# Mutating an antibody Fv against a YciI-like protein

The target is a YciI-like protein from Alteromonadales.

Target sequence: MLVQFNCIDHPSSMQNIRLEHLGAHLAWVEENMANICVAGPLKDNGEIVGSLYVLATEGIDEAKAILFSDPYYLANIWQTVTIHEFNAYAGNWVGGKNWPT

Starting Fv, with heavy (HC) and light (LC) chains each numbered sequentially: VH: EVQLVQSGAEVKKPGSSVKVSCKASGGTHNLILASWVRQAPGQGLEWMGAILLMWDMINYAQKFQGRVTITADESTSTAYMELSSLRSEDTAVYYCARNHGYSLFPYYWGQGTLVTVSS VL: NFMLTQPHSVSESPGKTVTISCTRSSGKIKRNFLQWYQQRPGSAPTTVIYEGYKRPSGVPDRFSGSIDSSSNSASLTISGLKTEDEADYYCQSLDTSAFADVFGGGTKLTVL

Co-folded model of the target and the binder:
């Protein structure tokens, strides 16, 4: 299944904390690459304000276990983490039209 | 292993500019940081600035603010440092440095580029 | 926003042990962002310790690094000193609040 995580940074800039943990975070990304469909920072006016993840796992609990081991999560960078199952019904990353018929 | 090769030595007149290149080879996939450090004769290492390519984040040492420009060409794995309004006190060896793995510090060092500013 | 202070010079005899200190002026010293470079005369710097204690491939194990949190300092220790260890040594750290590298002033090691 696919699980989407929308992670929003605390209102004060988290850039120095993200920088401090960037190396460990990138190592975590490489270690978990097989479960990551897409991941990256969210920006507003050139500034990082959050992170978006779509993970492929057997269930939502496995996806949570992976995400909650992210050094960025452990460093308390995010004010909120919202989590939803995702259906990739359309897009050029998923072969165009990918909805049930 | 990463190897860094810098452009050759230059002799410049006061008031001119110099642009030093630093080409990386041998496992360049994870190079996310480029730093520039200079060393005047008989002096210590002096940080000039760096670019974190991943975030397009650039910072310069206060001393060089307004005179230095650091850029990178990801397609050629080449970093550049340009210093303008050269003075005799800018005579130094200019080093580039790059990260190892996912680190954010100078690890691999170029051979250095001697820039001599004389009238 | 901090400085790294090193002794200007140190000397010791071949076969002995020397320690070079690096003291951070403000804020807590961070092992993950503490490096040591060796620079022999006429050469580019080379990394001899990174992340406080790790050695690059090819650096002898007689080079070691440590952190002392109580004195807010790092140390480079070179045991079994050889004449080829005569060089300048620099510590470096990253100021993560400013994205700025901070270098110590350097220490000249003389092997007598």

All structures and binding effects here are computed predictions, not measurements.

## Step 1: HC M57N and LC T96Y

Together, HC M57N and LC T96Y are predicted to diminish binding sharply. In the starting design, our first template, HC M57 rests against target Q15 and L19, and LC T96 against target L19 and E20. The variant has no reliable bound model. Added polarity or bulk near L19 could be responsible.

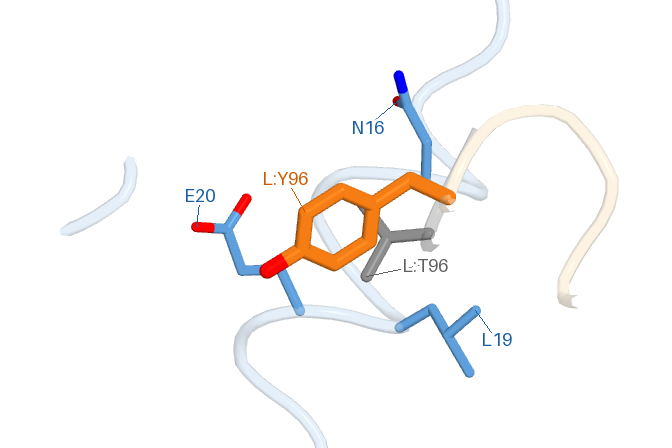
LC T96Y overlaid on the template's pose, with the old side chain gray, the new one orange, and target N16, L19 and E20 blue. The close-ups each come from a single predicted structure, whose polar contacts are dashed; the discussion ignores those that don't recur across predictions.

## Step 2: HC W55L and HC M57E

With HC W55L and M57E, predicted affinity falls steeply. The tryptophan in CDR-H2 spans target R18, L19, L22 and I48. Leucine offers less surface, while glutamate brings a charge where methionine meets target L19. Either might explain why no convincing pose emerges.

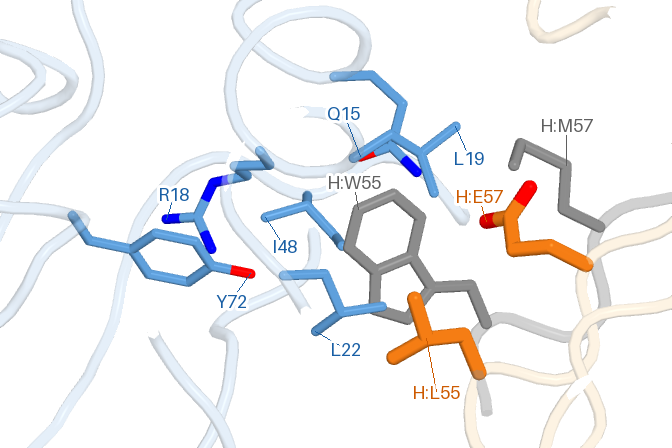
HC W55L and M57E with target Q15, R18, L19, L22, I48 and Y72.

## Step 3: LC K30S and LC T96S

LC K30S and T96S leave computed binding essentially unchanged, so the template stays. LC position 30 loses its salt bridge to target E20. LC S96 gives up threonine's contact with target L19 but adds a hydrogen bond to E20, which may offset the losses.

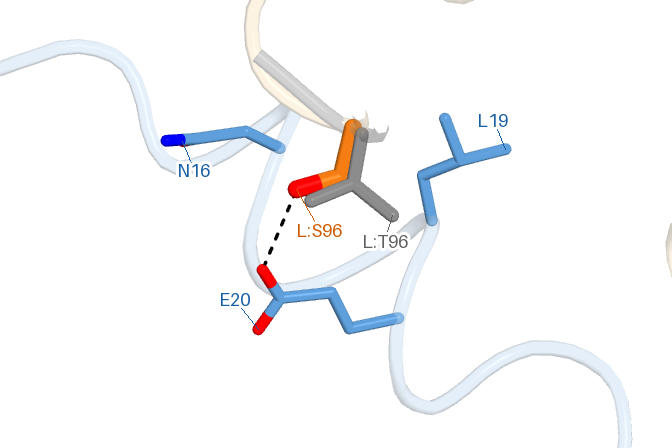
LC T96S beside target N16, L19 and E20.

## Step 4: HC L52R and HC L104G

The pair HC L52R and L104G comes out far behind in the prediction. Both leucines lie against target L22, and HC L104 also reaches L19. The variant cannot be placed with confidence, plausibly because this hydrophobic patch gains a charge and loses a side chain at once.

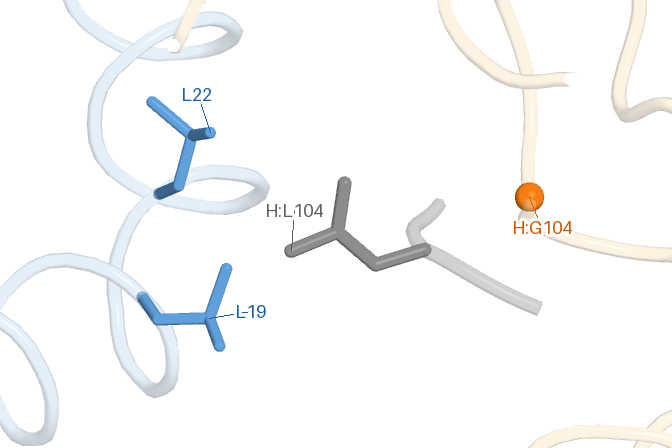
HC L104G overlaid on the template's pose, with target L19 and L22.

## Step 5: HC L52K and HC M54F

Combining HC L52K with M54F makes the modelled interaction much weaker. Both original residues touch target L22, with the methionine extending to L26. Lysine's charge or phenylalanine's rigid ring may suit these leucines poorly, though there is no dependable pose to check.

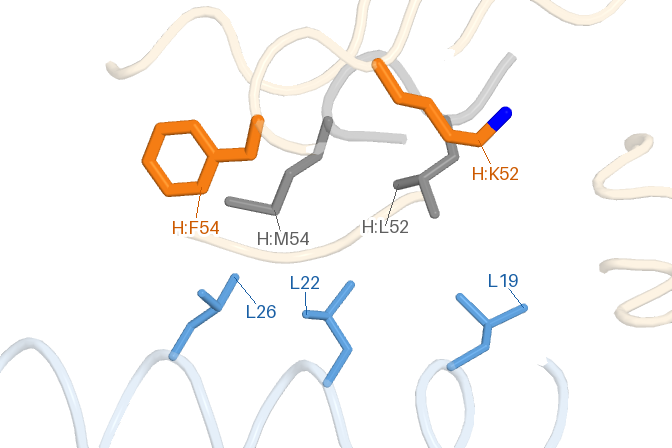
HC L52K and M54F near target L19, L22 and L26.

## Step 6: HC L52D and LC S97Y

Computed binding goes down sharply with HC L52D and LC S97Y. LC S97 only grazes target N16, whereas HC L52 sits against target L22. The variant's pose is uncertain. A charge beside L22 is again a suspect, but the tyrosine could contribute too.

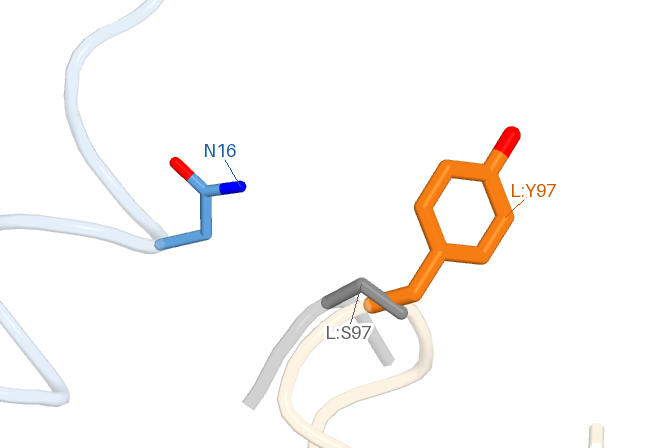
LC S97Y overlaid on the template's pose, with target N16.

## Step 7: HC M54W

On its own, HC M54W is predicted to diminish binding greatly. Flexible methionine fits against target L22 and L26, while tryptophan yields no trustworthy complex. The site probably lacks room for a large ring, which would also fit the phenylalanine result in step 5.

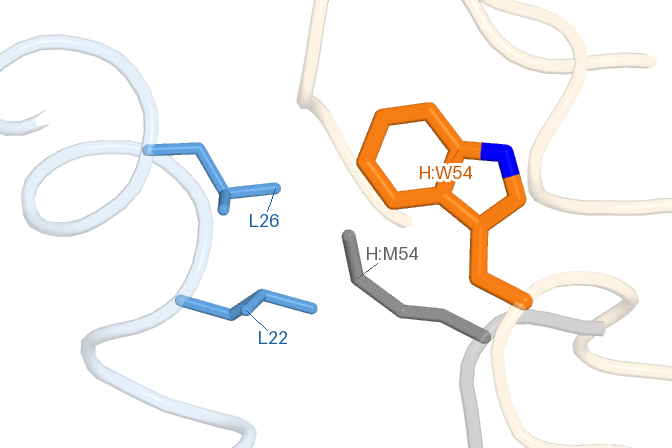
HC M54W beside target L22 and L26.

## Step 8: HC Y102T

Predicted affinity falls with HC Y102T. This CDR-H3 tyrosine lies along target helix residues G23, L26, A27 and E30, and hydrogen-bonds to E30. Threonine keeps the first three neighbors and bonds to the G23 backbone, but misses E30. HC L104 also loses target L19. Tyrosine's reach seems to matter.

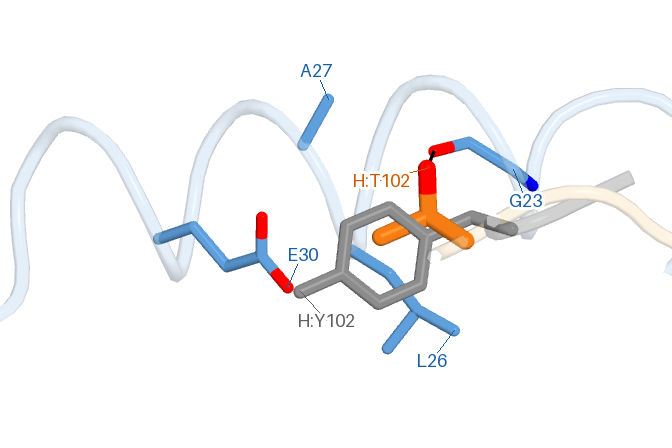
HC Y102T with target G23, L26, A27 and E30.

## Step 9: HC W55Y and HC Y102A

The modelled interaction gets far weaker with HC W55Y and Y102A. One shrinks the ring against target L19 and L22, and the other removes the ring and hydroxyl that reach target E30. No reliable pose remains, perhaps because two broad contacts are reduced together.

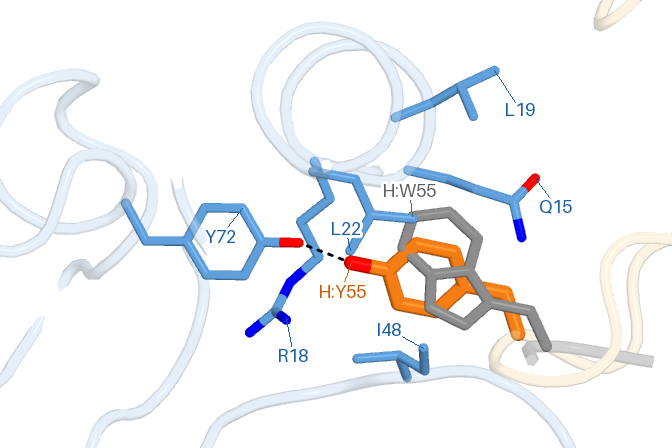
HC W55Y among target Q15, R18, L19, L22, I48 and Y72.

## Step 10: HC M57L

HC M57L is predicted to boost binding and joins the template. Methionine touches target Q15 and L19, while leucine keeps only Q15, so the contacts do not explain the gain. Possibly it helps that leucine is still hydrophobic but has less flexibility to lose.

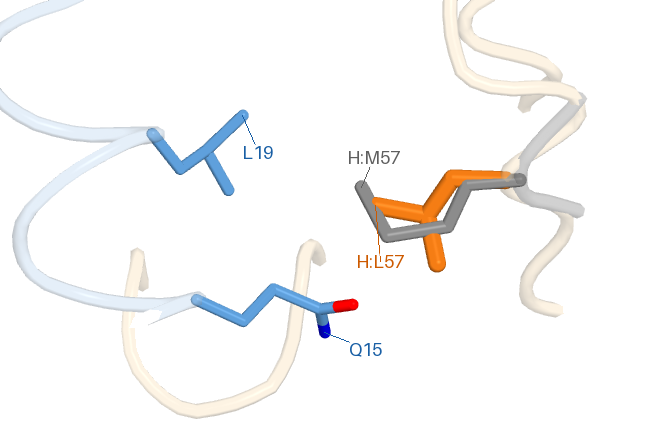
HC M57L beside target Q15 and L19.

## Step 11: HC W55M and HC Y102Q

Against the new template, HC W55M with Y102Q comes out far behind in the prediction. Flexible chains replace the aromatic rings facing target L22 and L26, respectively. The variant finds no clear bound arrangement, suggesting that at least one ring is hard to replace.

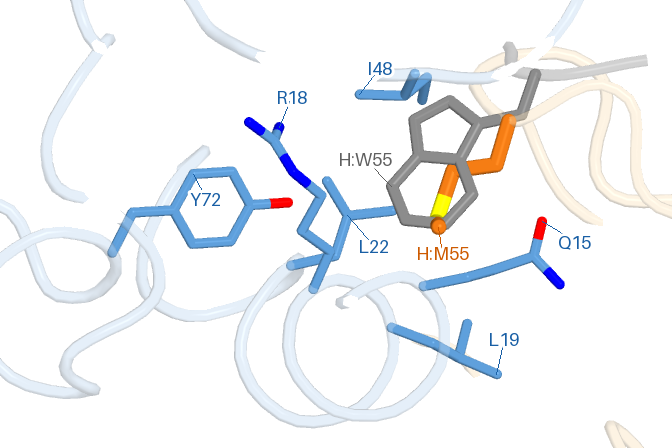
HC W55M with target Q15, R18, L19, L22, I48 and Y72.

## Step 12: LC N32F

Computed binding goes down with LC N32F. Neither asparagine nor phenylalanine holds a lasting contact with the target from this CDR-L1 position, so direct contacts offer no explanation. An effect on loop shape is possible.

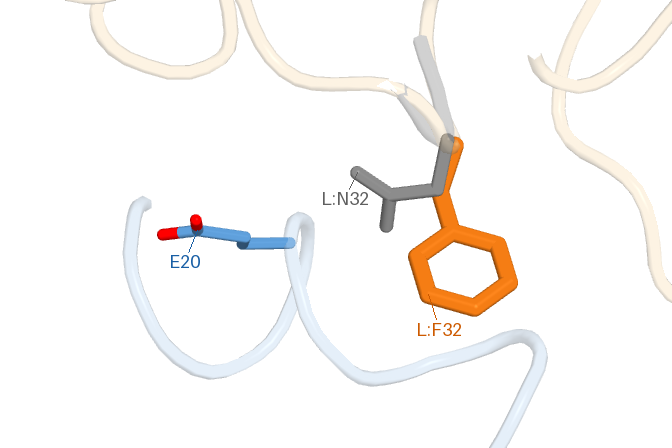
LC N32F shown with target E20.

## Step 13: HC L57K and LC S97E

With HC L57K and LC S97E, predicted affinity falls a long way. Charged residues replace the leucine against target Q15 and the serine near target N16. The resulting pose is unreliable, and this pair alone cannot show which mutation matters.

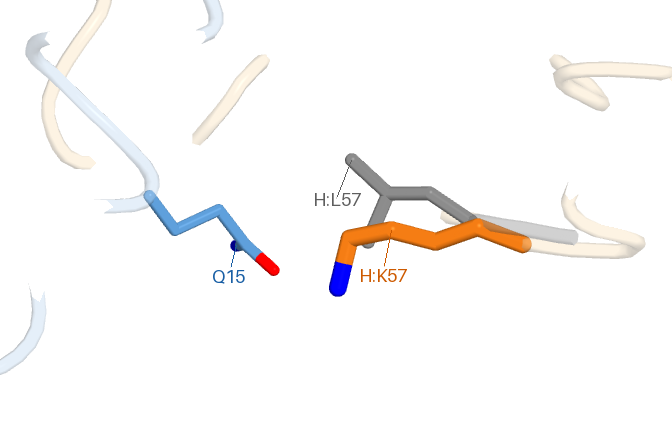
HC L57K overlaid on the template's pose, with target Q15.

## Step 14: HC L57K

HC L57K alone is predicted to diminish binding severely, again without a credible pose. Replacing the leucine beside target Q15 is thus enough for a loss like that in step 13. The position appears to favor nonpolar residues, consistent with the earlier pairs containing asparagine and glutamate.

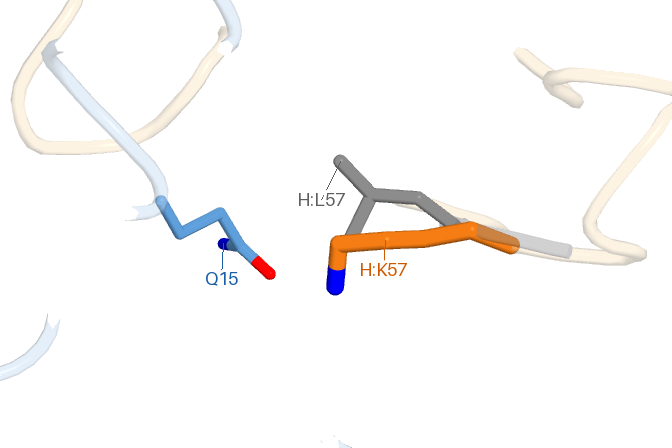
The single mutation HC L57K on the template's pose, beside target Q15.

## Step 15: HC F105G and LC S97D

Computed binding goes up with HC F105G and LC S97D, and both enter the template. Where serine only brushes target N16, aspartate forms a hydrogen bond, a natural role for a carboxylate. HC position 105 has no stable target contact before or after, and HC L104 loses target L19. The new bond is a plausible cause, but glycine could also help indirectly.

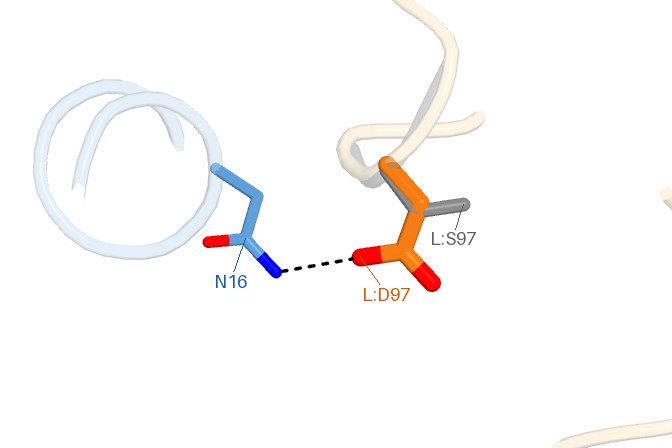
LC S97D beside target N16.

## Step 16: HC I32V and LC F99V

The modelled interaction gets weaker with HC I32V and LC F99V. HC position 32 loses its faint contact with target L22 and L26. LC V99 still meets target L19, but is smaller than phenylalanine. Reduced hydrophobic coverage at either site could account for the result.

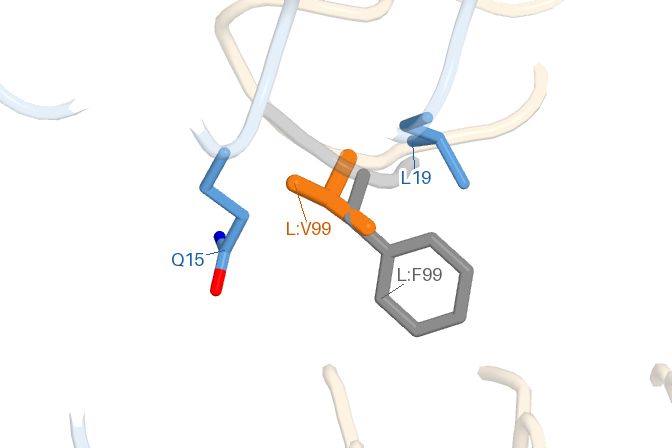
LC F99V with target Q15 and L19.

## Step 17: HC I32L and LC K28S

Predicted affinity rises with HC I32L and LC K28S, so the template takes both. In CDR-H1, isoleucine skims target L22 and L26, and leucine skims only L26. LC position 28 makes no persistent target contact in either form. These contacts leave the gain unexplained.

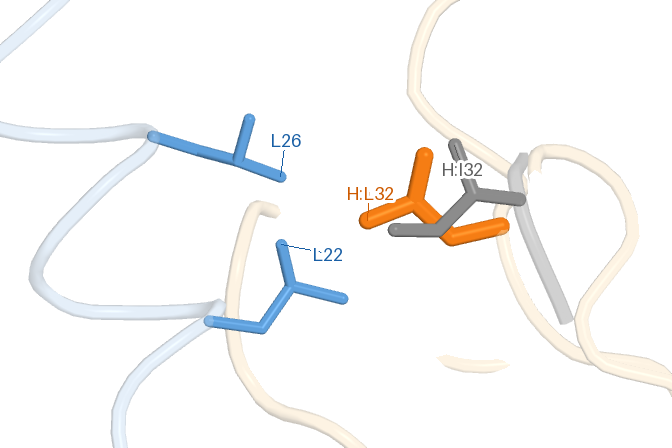
HC I32L near target L22 and L26.

## Step 18: HC W55V

HC W55V comes out far behind in the prediction. In this template, tryptophan covers target Q15, R18, L19, L22 and I48. Valine rests against L22 alone and makes a backbone hydrogen bond to Q15, while HC L52 and M54 both lose target L22.

HC D56 gains a salt bridge to target K43, and HC L57 picks up target L19, but these do not compensate. The large ring probably anchors CDR-H2, in keeping with every smaller replacement tried.

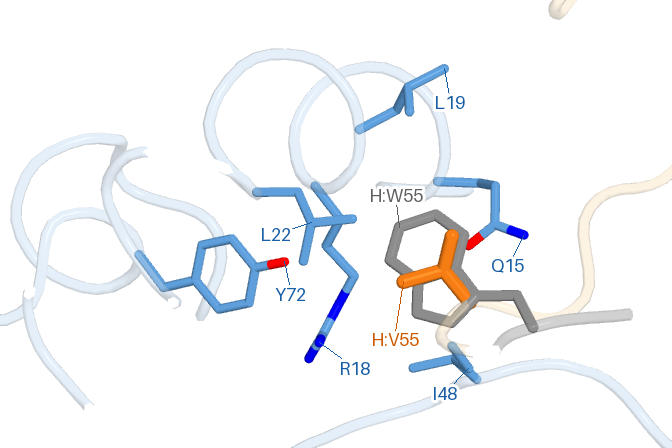
HC W55V among target Q15, R18, L19, L22, I48 and Y72.

## The final design

The best design is the template from step 17, carrying HC I32L, M57L and F105G with LC K28S and S97D. It is predicted to bind far better than the start, and its interface is modelled with confidence.

Final sequence: VH: EVQLVQSGAEVKKPGSSVKVSCKASGGTHNLLLASWVRQAPGQGLEWMGAILLMWDLINYAQKFQGRVTITADESTSTAYMELSSLRSEDTAVYYCARNHGYSLGPYYWGQGTLVTVSS VL: NFMLTQPHSVSESPGKTVTISCTRSSGSIKRNFLQWYQQRPGSAPTTVIYEGYKRPSGVPDRFSGSIDSSSNSASLTISGLKTEDEADYYCQSLDTDAFADVFGGGTKLTVL

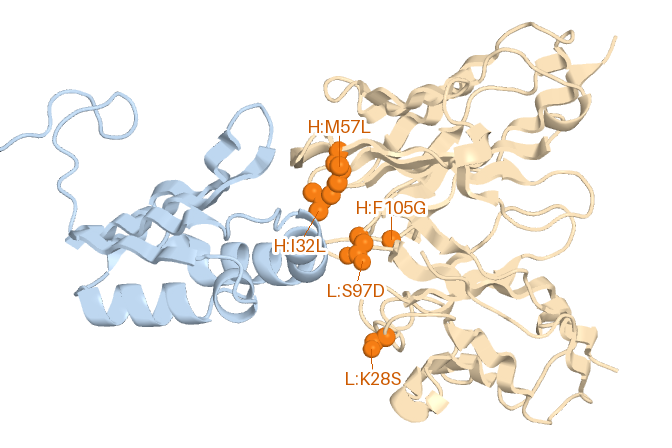
The final complex, with the target pale blue, the binder pale orange, and side chains that differ from the start as orange spheres.

## What this target wants from a binder

The predictions favor hydrophobic cover for the target's helical L19, L22 and L26. That means a large tryptophan at HC 55 and a flexible methionine at HC 54, with HC L52 and L104 against target L22, and LC L94, T96 and F99 around target L19. Beside target Q15, leucine is the best residue tried at HC 57.

Polar contacts complete the interface. Tyrosine at HC 102 has the reach to bond with target E30, and aspartate at LC 97 bonds with target N16, though its benefit is never isolated. LC K30 and F33 meet target E20, where the lysine's salt bridge appears replaceable when serine at LC 96 supplies a hydrogen bond.

The predictions argue against shrinking HC W55 or Y102, and against tryptophan at HC 54, lysine at HC 57 or phenylalanine at LC 32. Charge at HC 52 and smaller residues at HC 104 or LC 99 also look unfavorable, although that evidence comes only from paired mutations.